Designing a minibinder against Cas2

A protein surface that mixes positive and negative charges poses an awkward chemical problem: a side chain that attracts one residue may repel its neighbor, and polar groups give up water as they are buried. The CRISPR-associated endoribonuclease Cas2 from a Candidatus Bathyarchaeota archaeon presents such a site, mostly helical and largely polar. All structures and outcomes described here come from computation, not measurement.

Target sequence: MRYIVIYDVTDNDLRNKLIKLLTDYGLERIQYSAFLGELKQHSLNSLTTEIKRIMNKSGEYVLILPVCDRCFTSKKTVGKPKKYAHIEEAGLKPRVQVF

Starting binder, 94 residues: DAEDILEEIAELGRRLRKLVRRIENGADAREERERLRRMRRHLRNLRNAARRVSDPAARRLLEKAARRLARRFDRVERRLLGIIAAERRRRRSQ

Folding the sequences together gives this model.
């Protein structure tokens, strides 16, 4: 099942931990505060538990929304997507990433 | 279902290999140990799910795969603890 993970996390340490966690689960960063990818049921359950542990009483908000295949293929985009690479070259510039 | 659980065990094995490569590239051992703890919790959940599989042959296969992966986790953890201990010794001599 495909999921989008959207968050509004203001604490830099918690945000960095969340980004690393979502990346470890194979999700791709599609916006500064959004990740997208496929998760099987037990991976989703495990990820949700680990997010709860990281956010532990912080009051920070994380949304995990399923995206069906039909809904995903029907998406519309405006402008060029940015690439949110975790491997930086000289200049530290974001790259365009196609979804 | 049993196929999904087996695929998730395999994915967790791939995450372990990525972890080992990060260690080889100088990643912080304390951070990688924390990742390994999260992965052990994930594996525990997969083992619990495997026990609920009704087909005995599939259940045995999944349990064997999970045990093999758990032994790999143990070896990697011992390596991380050795690195952390060595780092602790260097800090005390400074």
């Amino acid at each position: 099942m495909r999921y989008i993970v959207i968050y509004d996390v203001t604490d830099n340490d918690l945000r960095n931990k969340l980004i690393k966690l979502l990346t470890d689960y194979g999700l791709e960063r599609i916006q500064y505060s959004a990740f997208l990818g496929e998760l099987k049921q037990h991976s989703l359950n495990s990820l949700t538990t680990e997010i709860k542990r990281i956010m532990n009483k912080s009051g920070e908000y994380v949304l995990i929304l399923p995206v069906c295949d039909r809904c995903f293929t029907s998406k519309k985009t405006v402008g060029k997507p940015k690439k949110y690479a975790h491997i930086e070259e000289a200049g530290l510039k974001p790259r365009v990433q196609v979804f | 279902d049993a196929e999904d659980i087996l695929e998730e065990i395999a994915e967790l094995g791939r995450r372990l290999r990525k972890l080992v490569r990060r260690i080889e590239n100088g990643a912080d051992a304390r951070e990688e140990r924390e990742r390994l703890r999260r992965m052990r919790r994930h594996l525990r959940n997969l083992r619990n799910a495997a026990r609920r599989v009704s087909d005995p042959a599939a259940r045995r296969l999944l349990e064997k795969a999970a045990r093999r992966l758990a032994r790999r986790f143990d070896r990697v953890e011992r390596r991380l603890l050795g690195i952390i201990a060595a780092e602790r010794r260097r800090r005390r001599s400074q």

In the starting model, the binder's first helix meets target Asp24, Tyr25, Lys40, His42 and Ser43. Its second helix shares much of that surface and also reaches target Lys20, Ser46, Glu50 and Arg53. Both chains have a His42. Every change is made in the binder, and each trial is compared with the current lead, the best design so far, beginning with the starting sequence.

1. What happens with Arg15Trp and Arg38Trp? Result: The design ranks far worse. In the current lead, binder Arg15 on the first helix lies against target Asp24 and Tyr25 and hydrogen-bonds to the Asp24 backbone, while binder Arg38 on the second helix rests on target Glu50. The variant cannot be placed reliably, so its contacts are unknown. Rigid indole rings may fit poorly where flexible arginines sit.

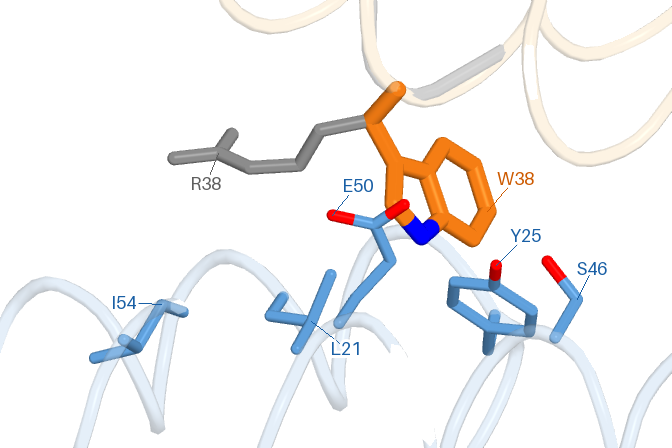
Arg38Trp is overlaid on the earlier pose near target Leu21, Tyr25 and Glu50, with the old side chain gray, the new one orange and target residues blue. Only one of the repeated predictions is pictured each time, with dashes for its possible hydrogen bonds; some don't hold up in repeat predictions, and the text doesn't count them.

2. How do Glu8Lys, Arg38Gln and Leu46Gln fare? Result: Together they rank far worse, with no dependable model of the complex. Binder Glu8 normally sits against target Lys40 and hydrogen-bonds to the backbone of target His42 and Ser43 and to the Ser43 side chain. Lysine cannot accept such bonds and would bring a like charge toward Lys40. Replacing binder Leu46, a nonpolar contact for target His42, may add to the cost.

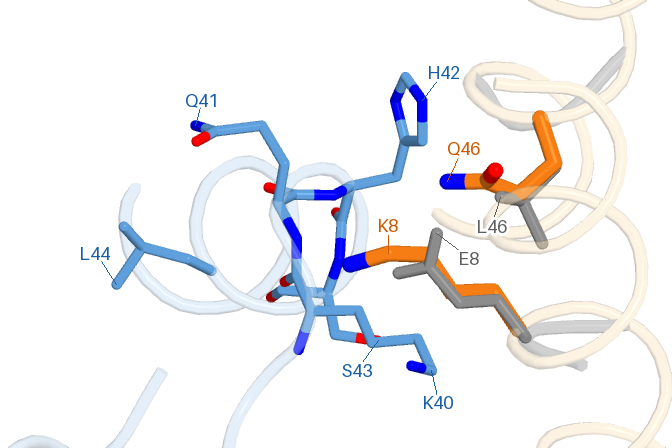
Glu8Lys and Leu46Gln are overlaid on the earlier pose beside target Lys40, His42 and Ser43.

3. What follows from Arg15Phe, Arg38Phe and Arg41Gly? Result: This variant ranks far worse, and its position on the target is uncertain. Binder Arg41, on the second helix, forms a salt bridge with target Glu50 and leans on target Arg53 despite their like charges. Glycine can do neither and may loosen the helix, while phenylalanine cannot supply the hydrogen bond of binder Arg15.

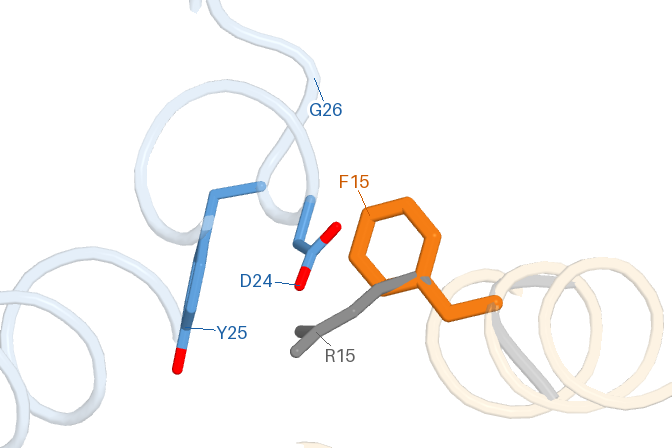
Arg15Phe is overlaid on the earlier pose near target Asp24 and Tyr25.

4. What do Glu31Asp and Ala49Met do in the second helix? Result: The pair ranks far worse. Binder Glu31 makes a salt bridge with target Lys20, which the shorter aspartate hardly reaches. Binder Met49 rests against target His42, as the alanine does. Either the lost bridge or the added bulk could be responsible.

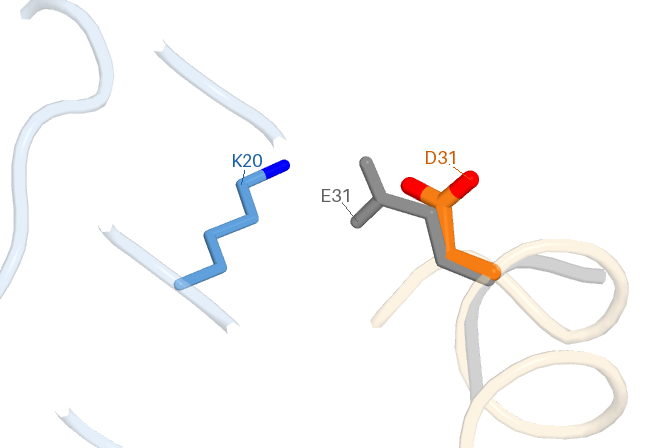
Glu31Asp is shown with target Lys20.

5. Where do Glu7Leu and Arg41Leu leave the design? Result: It ranks far worse, and no trustworthy binding arrangement emerges. The current lead pairs binder Glu7 with target Lys40 and binder Arg41 with target Glu50. Leucine suits a helix but offers neither partner a charge, so the loss of salt bridges on both helices is a plausible cause.

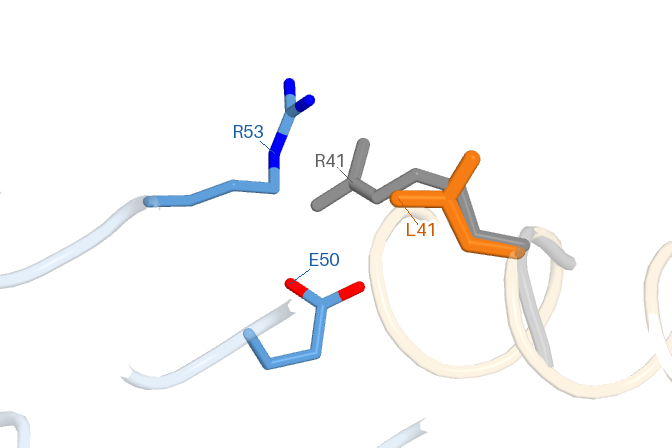
Arg41Leu is overlaid on the earlier pose beside target Glu50 and Arg53.

6. What is the effect of Asp4Leu with His42Gln? Result: The ranking is far worse. Binder Asp4 ordinarily forms a salt bridge with target Lys40, and binder His42 nestles among target Tyr25, Ser43 and Ser46. The new contacts cannot be read with confidence, but leucine lacks the charge, and glutamine may be a poor stand-in for a flat ring.

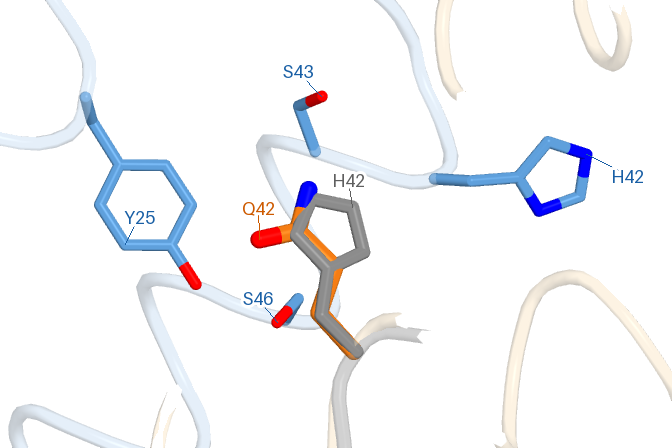
Binder His42Gln is overlaid on the earlier pose among target Tyr25, Ser43 and Ser46.

7. How does the design respond to Arg38Pro, Met39Gln and Glu87Gln? Result: It ranks about the same, so the starting design remains the current lead. Binder Pro38 keeps the contact with target Glu50 and adds Leu21. Binder Gln39 grazes target Asp24 and Tyr25, where methionine has no steady contact, and position 87 stays off the interface. Elsewhere, gains include a salt bridge from binder Arg22 to target Asp24, while losses include the bridge from binder Asp4 to target Lys40. These shifts may offset each other.

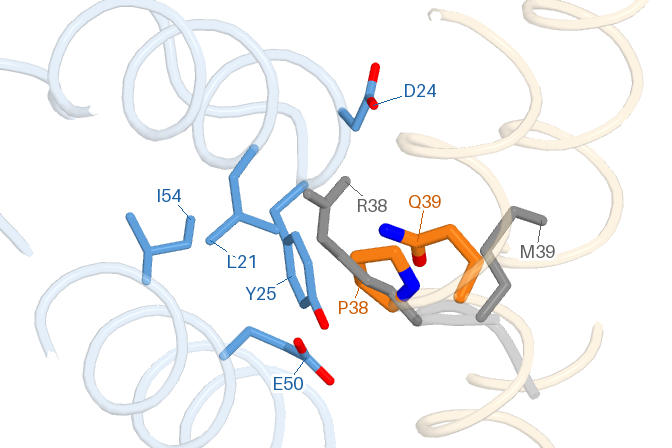
Arg38Pro and Met39Gln appear with target Leu21, Asp24, Tyr25 and Glu50.

8. What comes of Glu8Tyr, Arg22Glu and Arg41Lys? Result: The combination ranks far worse and has no reliable placement. Tyrosine probably cannot reproduce the hydrogen bonds from binder Glu8 to target His42 and Ser43, and lysine may reach target Glu50 less well than arginine. Binder Arg22 has no steady contact in the current lead, though an acid there might repel target Asp24.

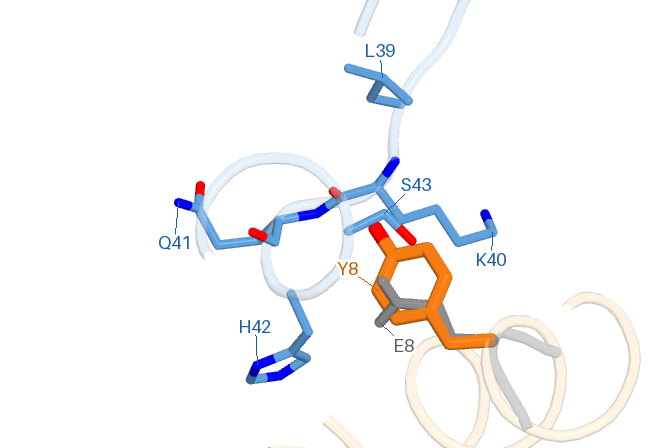
Glu8Tyr is overlaid on the earlier pose near target Lys40, His42 and Ser43.

9. How do Asp4Gln, Arg15His and Leu46Met compare with the current lead? Result: They rank far worse, leaving the bound geometry unresolved. Glutamine removes a charge facing target Lys40, and histidine may be too short to reach the backbone of target Asp24. Methionine keeps binder position 46 nonpolar, but its effect cannot be separated from the others.

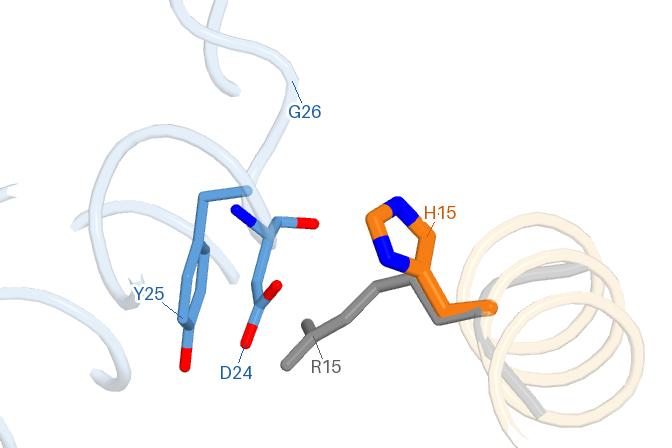
Arg15His is overlaid on the earlier pose beside target Asp24 and Tyr25.

10. What happens with Arg38Val and Asp55Ser? Result: The design ranks better and becomes the current lead, carrying both changes forward. Binder Val38 rests on target Glu50 just as arginine does. That arginine makes no salt bridge there, so a compact side chain may provide the useful contact with less flexibility to give up. Binder position 55, in a loop, has no steady target contact before or after, yet it may share the credit.

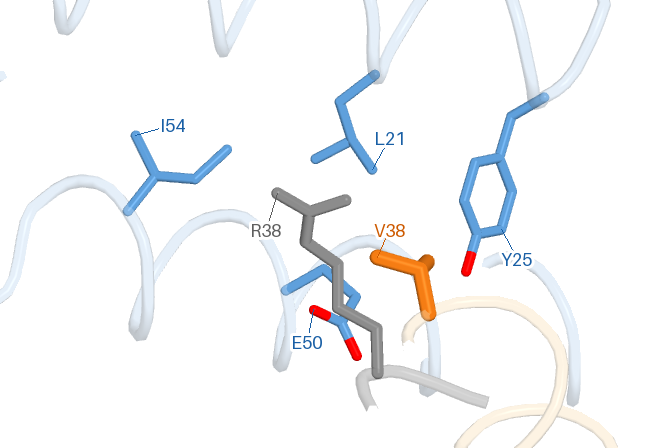
Arg38Val is shown among target Leu21, Tyr25, Glu50 and Ile54.

11. What do Arg14Ala, Arg35Lys and Val38Ala bring? Result: This set ranks far worse, with no convincing docked structure. Binder Arg35 lies against target Asp24 and forms a salt bridge, whose geometry lysine may not match. Alanine offers target Glu50 less surface than valine. Binder Arg14 has no steady target contact to lose.

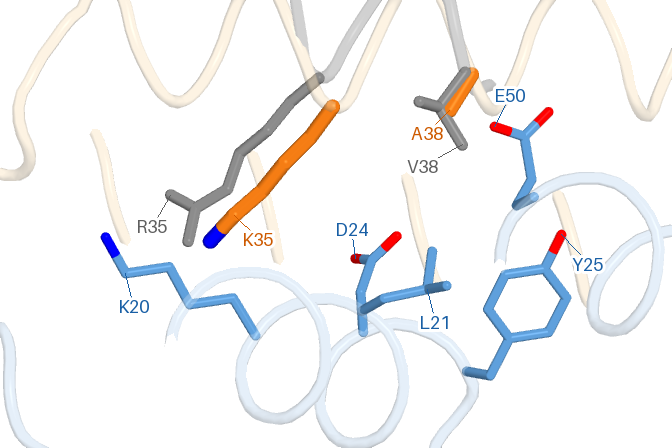
Val38Ala and Arg35Lys appear with target Lys20, Asp24, Tyr25 and Glu50.

12. How do Asp4Ala and Arg22Lys fare? Result: The variant ranks worse. Binder Ala4 only brushes target Lys40, where aspartate provides both close contact and a salt bridge. Binder Lys22 gains a faint touch on target Asp24, which apparently does not compensate.

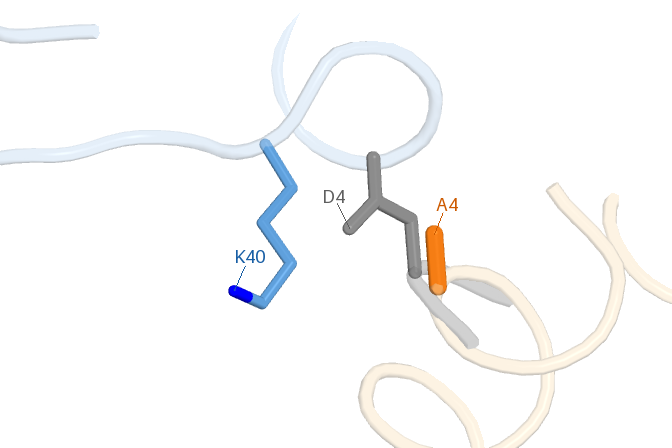
Asp4Ala is shown beside target Lys40.

13. What follows from Arg14Glu and Glu31Asp? Result: The ranking is essentially unchanged, and neither change is kept. Binder Asp31 again scarcely reaches target Lys20, and position 14 still has no steady partner. Target Lys40 gains a salt bridge with binder Glu11 and loses the one with binder Asp4. Tolerance of Glu31Asp here casts suspicion on Ala49Met in trial 4, although the surrounding sequences differ.

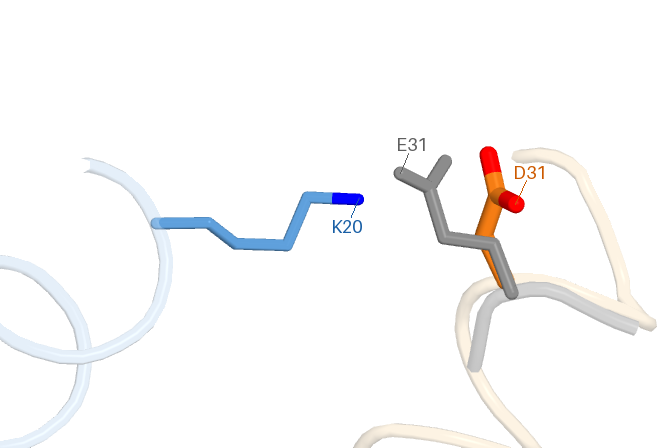
Glu31Asp appears next to target Lys20.

14. Where do Ile5Tyr and Arg41Ile place the design? Result: It ranks far worse, and the complex cannot be modelled with confidence. Binder Ile5 lightly touches target His42, where tyrosine might crowd the surface. Isoleucine at binder position 41 cannot keep the salt bridge to target Glu50.

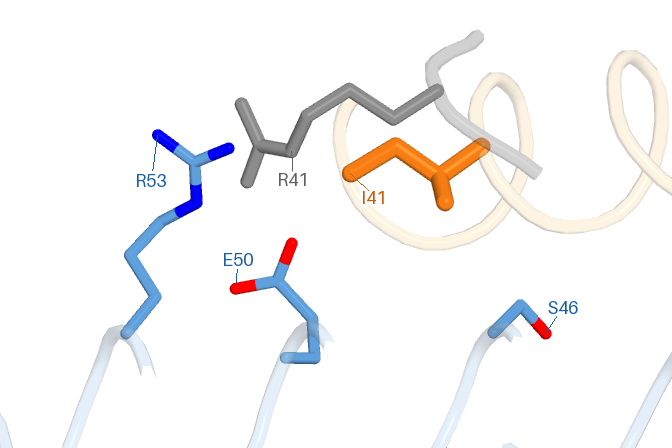
Arg41Ile is shown with target Ser46, Glu50 and Arg53.

15. What is the effect of Arg14Tyr with Arg41Lys? Result: The pair ranks far worse, with no settled position on the target. Binder position 14 lacks a steady contact and accepts glutamate in trial 13, which points toward Arg41Lys without isolating it. Arginine's broad guanidinium group may bridge to target Glu50 and lie against target Arg53 in a way that lysine cannot.

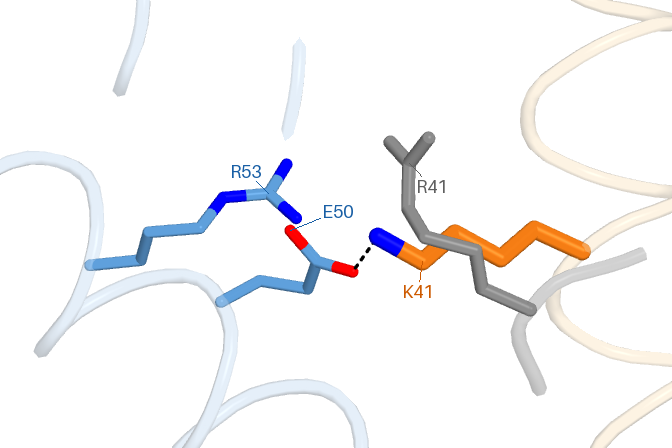
Arg41Lys appears beside target Glu50 and Arg53.

16. What comes of Glu8Asp, Arg15Lys and Ala49Leu? Result: These rank far worse despite preserving every charge, and their contacts are uncertain. The hydrogen bonds from binder Glu8 and Arg15 to the target backbone probably depend on reach and shape. Leucine may also be too large where binder Ala49 meets target His42.

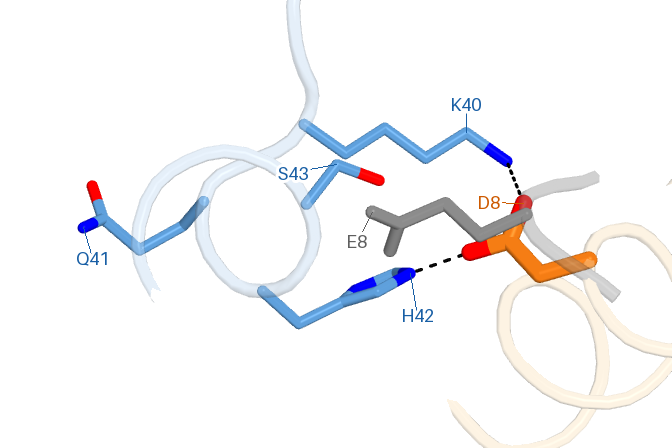
Glu8Asp is shown near target Lys40, His42 and Ser43.

17. How does the design respond to Met39Ser, Asn45Thr and Glu87Gln? Result: It ranks better, and all three changes enter the current lead. Binder Thr45 skims target His42 and Ser46, whereas asparagine skims only Ser46. Binder positions 39 and 87, on the second and third helices, have no steady target contact before or after. Elsewhere, binder Ile5 settles against target His42, and binder His42 gains a hydrogen bond to target Ser43. The changed residues' own contacts explain little, so a subtle adjustment of the fit may be responsible.

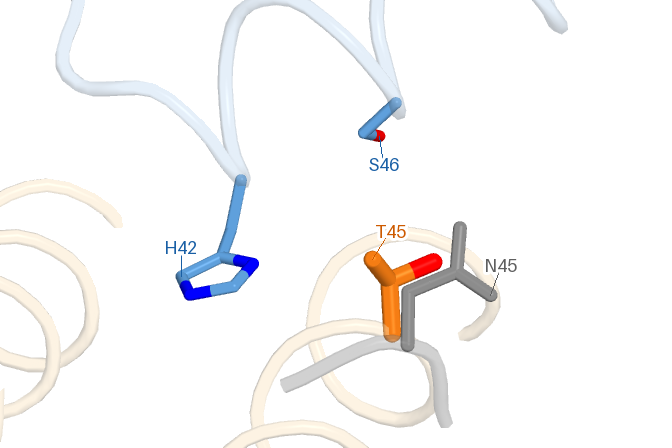
Asn45Thr appears with target His42 and Ser46.

The best design overall comes from trial 17 and carries Arg38Val, Met39Ser, Asn45Thr, Asp55Ser and Glu87Gln. It ranks far better than the start, and its interface is predicted with confidence.

Final sequence: DAEDILEEIAELGRRLRKLVRRIENGADAREERERLRVSRRHLRTLRNAARRVSSPAARRLLEKAARRLARRFDRVERRLLGIIAAQRRRRRSQ

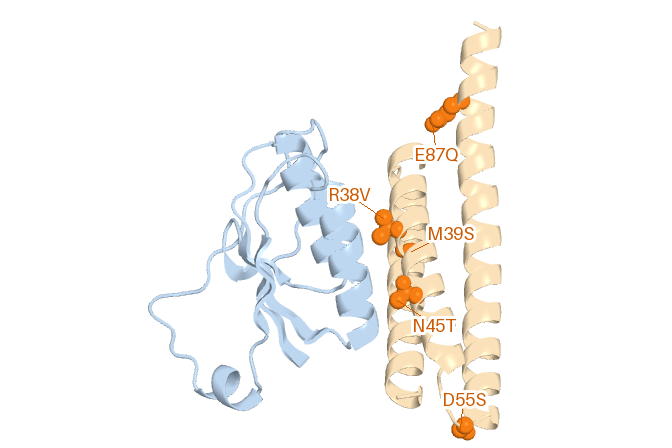
The whole final complex shows the target in pale blue and the binder in pale orange, with side chains that differ from the start as orange spheres.

What does this target want from a binder? Since every trial combines changes, preferences at single positions are inferences. On the binder's first helix, the predictions favor acids at positions 4 and 7 beside target Lys40, isoleucine at 5 against target His42, and glutamate at 8 to hydrogen-bond with target His42 and Ser43. Target Asp24 is met by arginines, with binder Arg15 at its backbone and binder Arg22 and Arg35 forming salt bridges.

On the second helix, the predictions favor compact valine at 38 and arginine at 41 against target Glu50, histidine at 42 among target Tyr25, Ser43 and Ser46, and small alanine at 49 against target His42. Small polar residues at 39 and 45 accompany the best ranking, while the bridge from binder Glu31 to target Lys20 appears more negotiable. The predictions disfavor designs that put large aromatic or other nonpolar groups in place of the side chains making salt bridges and hydrogen bonds. Even lysine for binder Arg15, Arg35 or Arg41, or aspartate for binder Glu8, appears only in designs that rank far worse, so this site seems to need the length and shape of a side chain as well as its charge.